Shaping a nanobody against a cyanobacterial YCII-related protein

A protein surface that mixes leucines and a tryptophan with amides, charged side chains and exposed backbone poses a twofold problem: a binder has to cover the greasy parts while leaving each polar group with a partner or with water. The site considered here, a patch of helices and loops on a YCII-related domain-containing protein from Cyanophyceae, is such a surface.

Target sequence: MTVDWGLLTGRQGDKGKHQLPNTKHPTPKDKYQMPKYVLLGSYCEDVLEKRAPYRQAHLDGLAKQKESGVLITIGPTKDVTKVFGIYEADDEATVRQLIENDPYWQNGIWTEYSIQEWIQAI

Starting nanobody (VHH): EVQLVESGGGLVQPGRSLTLSCAASGYTIEYDIMGWYRQAPGKQRELVAAIFGDDIYYADSVKGRFTISRDNAKNSIYLQMNSLRPEDTALYYCAQIFIGPRGLDIVWGQGTQVTVSS

All structures and binding changes below were computed, not measured, and reflect how favorable each predicted interface looked. Residues are numbered sequentially along each chain, not by an antibody scheme. Each mutation was made in the running best, which at first was the starting nanobody.

Design 1. Consider P101->M, which put a flexible thioether side chain in place of a CDR3 proline. The starting nanobody had no reliable placement on the target, so the proline's contacts were unknown. Relative to the running best, predicted affinity was neither raised nor lowered, and the proline stayed. M101 lay against target M34, G69, V70 and E88, and its backbone hydrogen-bonded to that of target D90. These contacts brought no evident net advantage.

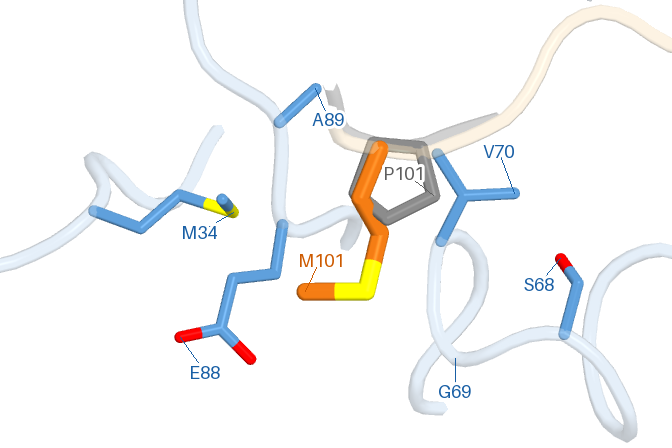
P101->M near target M34, G69, V70 and E88, with the old side chain in gray, the new one in orange and target residues in blue. These views use one predicted model apiece and draw its polar contacts as dashes; some don't hold up in repeat predictions, and the text doesn't count them.

Design 2. D32->L exchanged a CDR1 carboxylate, whose partners were likewise undefined, for a hydrocarbon of similar shape. Put simply, the binder was predicted to stick less tightly, and the mutation was dropped. The variant could not be placed reliably either. The position may prefer a charged or polar group, but this comparison supplied no contacts to show why.

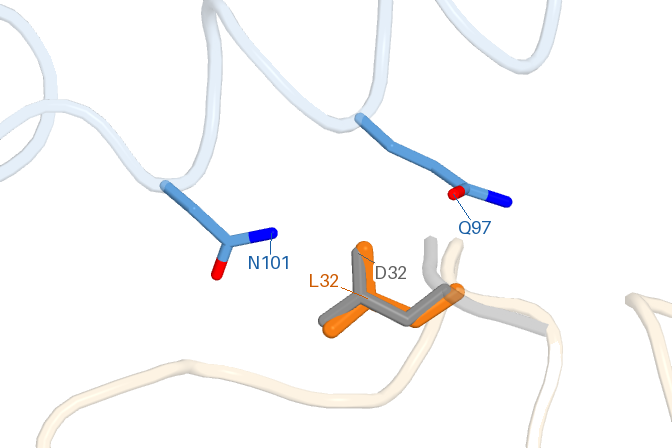
D32->L near target Q97 and N101, with the old binder laid onto the new pose.

Design 3. R102->A cut a long, positively charged CDR3 side chain, with no assignable contacts, back to a methyl group. The variant was expected to bind on par with the running best, so the arginine was retained. A102 only grazed target M34 and D90. In this poorly settled background, the arginine apparently offered little that alanine could not.

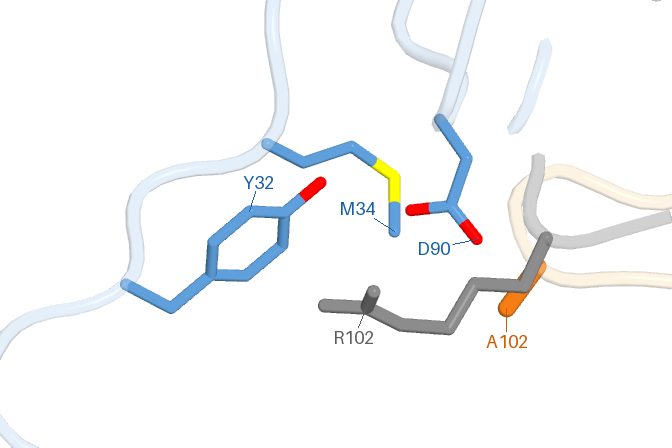
R102->A with target Y32, M34 and D90.

Design 4. Consider I99->L in CDR3, which moved a side-chain branch one carbon farther from the backbone. What the isoleucine touched was uncertain. Predicted affinity was raised greatly, and this design became the running best. The nanobody now took a defined position, with its L99 nestled against target L7, Q97 and L98. Since the two side chains are isomers, shape was the likely cause: leucine may fit between these helical residues where a beta-branched side chain cannot.

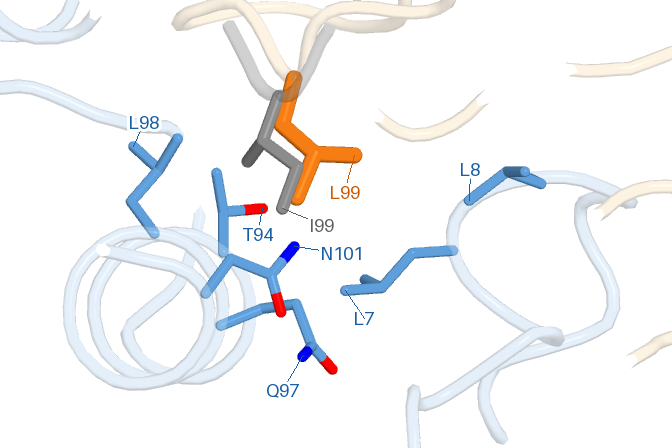
I99->L among target L7, L8, T94, Q97, L98 and N101.

Design 5. R102->F placed an aromatic ring where the CDR3 arginine now rested against target M34. The binder was predicted to stick far less tightly, and the mutation was set aside. No trustworthy arrangement of the complex remained. Phenylalanine often pairs well with methionine, but a rigid ring may have been harder to accommodate here than a flexible arginine or a small alanine.

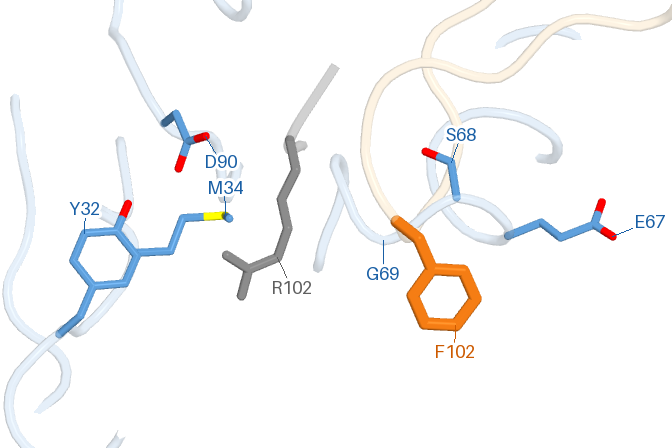
R102->F near target Y32, M34, S68 and D90, with the variant laid onto the earlier design's pose.

Design 6. Q96->W enlarged a residue at the base of CDR3 that had only brushed target K64. The variant was expected to bind much more weakly than the running best and was not kept. W96 pressed against K64, and binder Y27 gained contacts with target A63 and E67. However, binder E1 came near the like-charged E67, binder F52 left target Q106, and binder D55 lost its hold on target V3. The bulky indole probably tilted the nanobody away from better contacts.

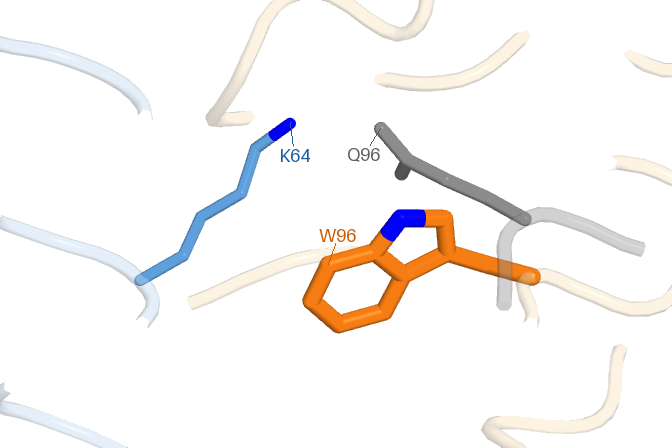
Q96->W beside target K64.

Design 7. Consider D55->G in CDR2. The aspartate had lain against target T2, V3 and W5, hydrogen-bonding to W5 and to the backbone of V3. Predicted affinity was lowered sharply, so the aspartate stayed. G55 scarcely reached W5, and binder I33, F52 and L99 parted from target W5, Q106 and L7, respectively. New contacts with target D60, L8 and S68 did not compensate. The carboxylate seems to have anchored the target's N-terminal segment.

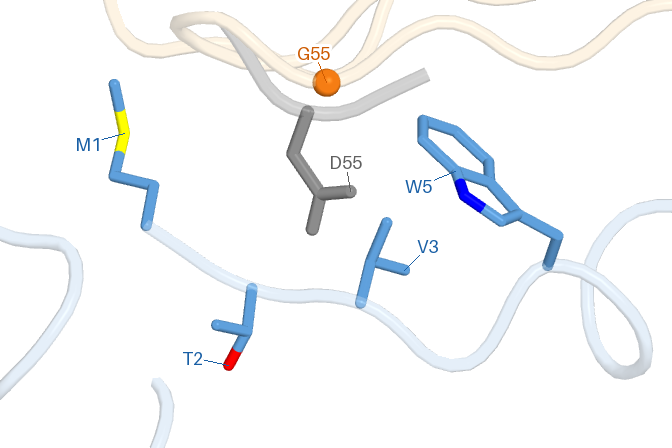
D55->G with target M1, T2, V3 and W5.

Design 8. Y57->N replaced a CDR2 ring that had covered target W5 and T9 with a short amide. Put simply, the modelled binder stuck far less tightly, and the tyrosine was retained. The variant had no dependable binding geometry. Asparagine presumably lacked the reach and broad face needed to shelter the target's tryptophan.

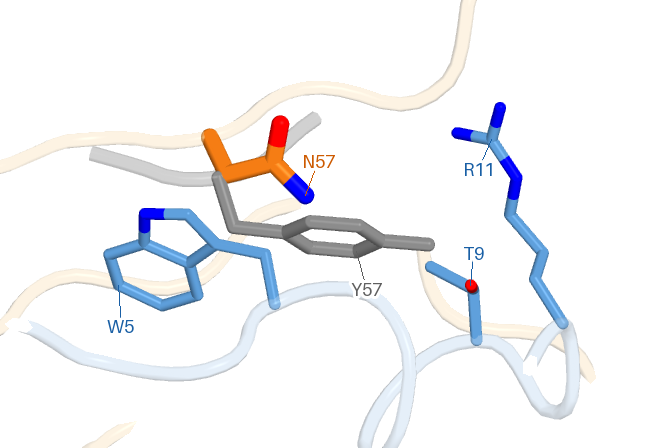
Y57->N with target W5, T9 and R11.

Design 9. D105->R lengthened a CDR3 residue that had made only glancing contact with target S68, and reversed its charge. The variant was expected to show much weaker binding than the running best and was discarded. Its position on the target became uncertain. Losing so slight a contact hardly explains that, which suggests the arginine's bulk or positive charge was responsible.

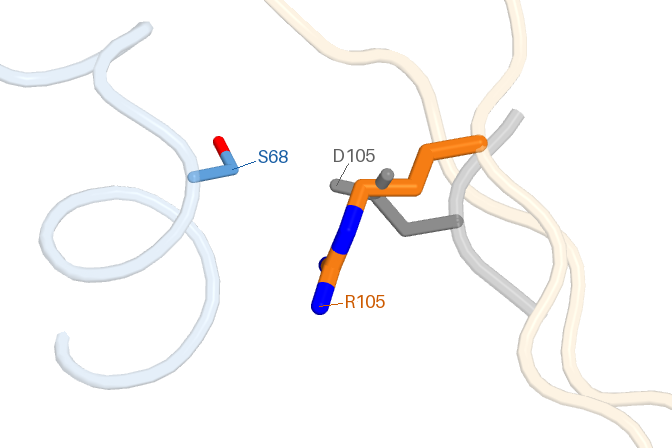
D105->R beside target S68.

Design 10. Consider D105->T, which gave the same position, at the edge of target S68, a small neutral side chain. Computed affinity was essentially unchanged, and the running best stood. T105 made no lasting contact with the target. Taken with the previous design, this implied that the negative charge was dispensable and that the trouble lay in what arginine added.

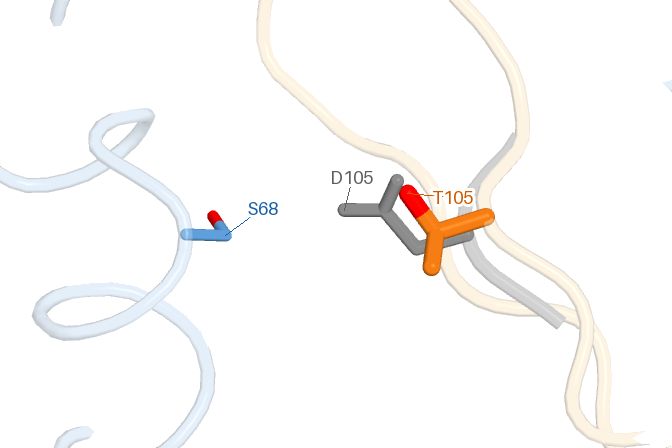
D105->T beside target S68.

Design 11. L104->Y introduced a phenol where a CDR3 leucine had met target L8. The binder was predicted to stick much less tightly, and the leucine stayed. Y104 touched target L7 and L8 and hydrogen-bonded to target Q97, while other contacts formed with target V3, L8 and T9. Yet binder F52, D55 and L99 lost their packing against target Q106, V3 and L7, respectively. The larger ring probably gained its local contacts by displacing the rest of the interface.

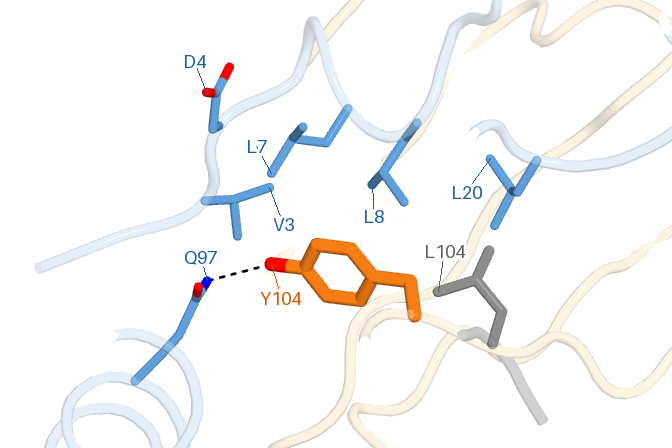
L104->Y among target V3, L7, L8 and Q97.

Design 12. D55->L roughly preserved the shape of the CDR2 aspartate but removed the oxygens that had hydrogen-bonded to target V3 and W5. The variant was expected to bind far more weakly than the running best and was not carried forward. It could not be positioned with any certainty. As both glycine and leucine fared badly, the position probably depended on hydrogen bonding more than on filling space.

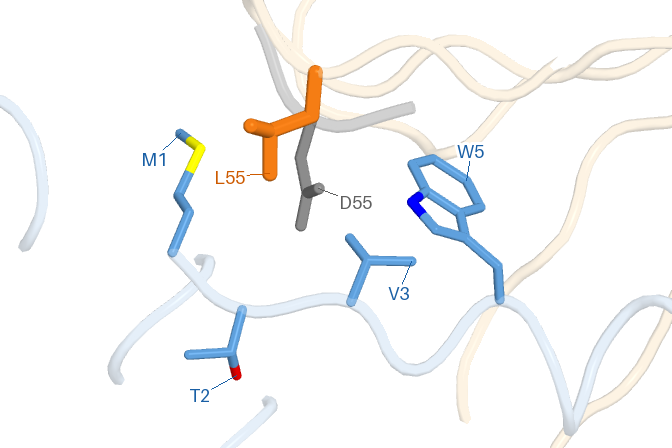
D55->L with target M1, T2, V3 and W5.

Design 13. Consider Y31->V in CDR1. The tyrosine had leaned on target A57 and P103 and formed a hydrogen bond with target N107. Predicted affinity fell steeply, leaving the running best in place. The variant lacked a well-defined bound position. A short, nonpolar valine could presumably neither span the two target helices nor supply the hydrogen bond.

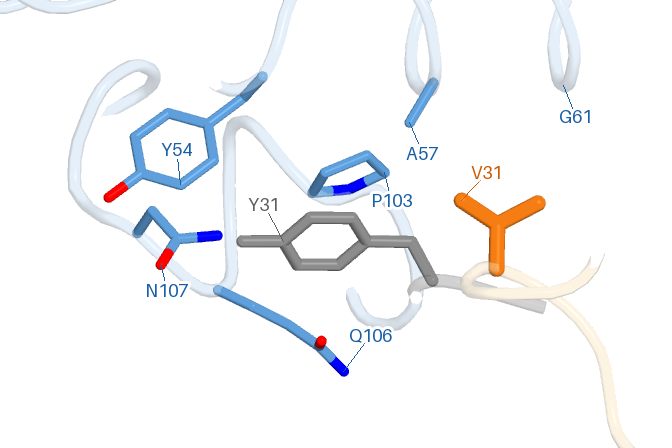
Y31->V among target Y54, A57, P103, Q106 and N107.

Design 14. F98->L swapped a CDR3 ring that had rested on target K64 for a smaller aliphatic group. Put simply, the binder was predicted to stick more tightly, and this design, which also carried I99->L, became the running best. The binder's new L98 only skimmed K64, so added contact did not explain the gain. Less bulk near the lysine may have let neighboring residues settle more comfortably.

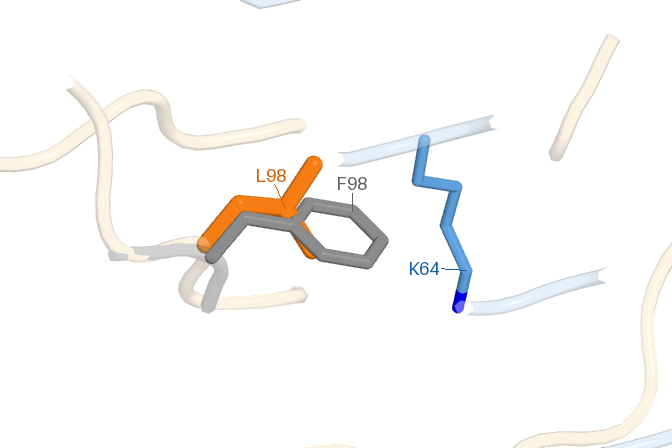
F98->L beside target K64.

Design 15. R102->N shortened and neutralized the CDR3 arginine, which still lay against target M34. The variant was expected to show weaker binding than the running best, and the arginine stayed. N102 kept the contact with M34, but the binder's framework residue L47 drew away from target L8. A small shift of the nanobody may have been responsible. Charge alone was a doubtful explanation, since alanine had been tolerated, albeit in the starting background.

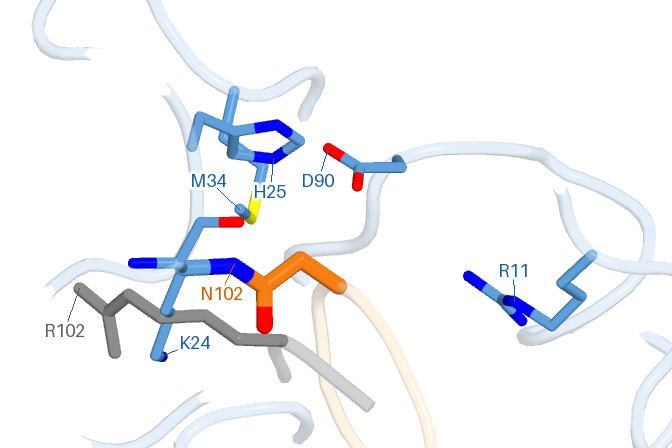
R102->N with target R11, K24, H25, M34 and D90.

Design 16. Consider I56->T, which made a CDR2 side chain smaller and more polar while keeping its beta branch. The isoleucine had been in only marginal contact with target W5. Predicted affinity was raised, and this design became the running best. T56 was just as marginal, so the contacts did not explain the result. Threonine may better suit a position outside the core of the interface, or help to orient binder D55 and Y57.

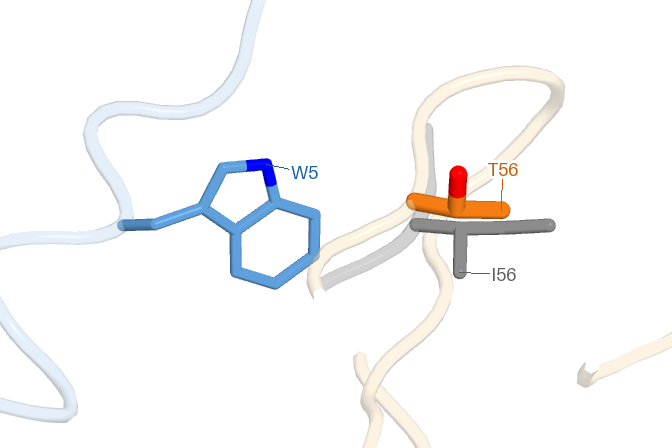
I56->T beside target W5.

Design 16 was the best overall. It combined I99->L, F98->L and I56->T, had a confidently modelled interface, and was predicted to bind far better than the starting nanobody.

Final sequence: EVQLVESGGGLVQPGRSLTLSCAASGYTIEYDIMGWYRQAPGKQRELVAAIFGDDTYYADSVKGRFTISRDNAKNSIYLQMNSLRPEDTALYYCAQILLGPRGLDIVWGQGTQVTVSS

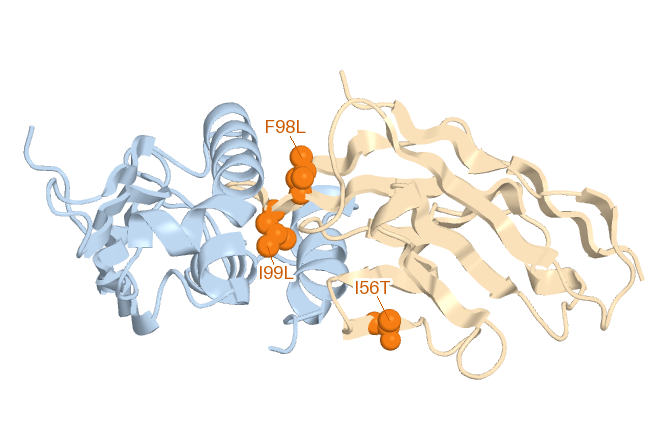
The whole final complex, with the target in pale blue, the binder in pale orange and the side chains that differ from the start as orange spheres.

Against this target, the predictions favored a binder that enclosed the N-terminal helix with closely fitted nonpolar groups. The largest gain came from leucine at binder position 99, which bridged target L7, Q97 and L98. Binder I33, L47, I97 and L104 surrounded target L8, while binder I33, A50 and the aromatic Y57 covered target W5.

They also favored well-placed polar groups: aspartate at binder position 55 for target W5 and the V3 backbone, and tyrosine at binder position 31 for target N107. In the final model, binder D32 formed a salt bridge with target K64, binder F52 lay against target M1, V3, N101 and Q106, and binder P101 and R102 met target M34, with a backbone hydrogen bond from P101 to target D90. Binder positions 33, 47, 50, 52 and 97 were never varied, so their roles rested on the modelled contacts alone.

At the binder's margins, the predictions preferred the smaller leucine at 98 and threonine at 56. They disfavored new aromatic bulk at 96, 102 or 104, asparagine at 102, arginine at 105, and every replacement tried for Y31, D32, D55 or Y57. Extra contacts at one position were a poor trade when they came at the expense of those made by binder F52, D55 and L99.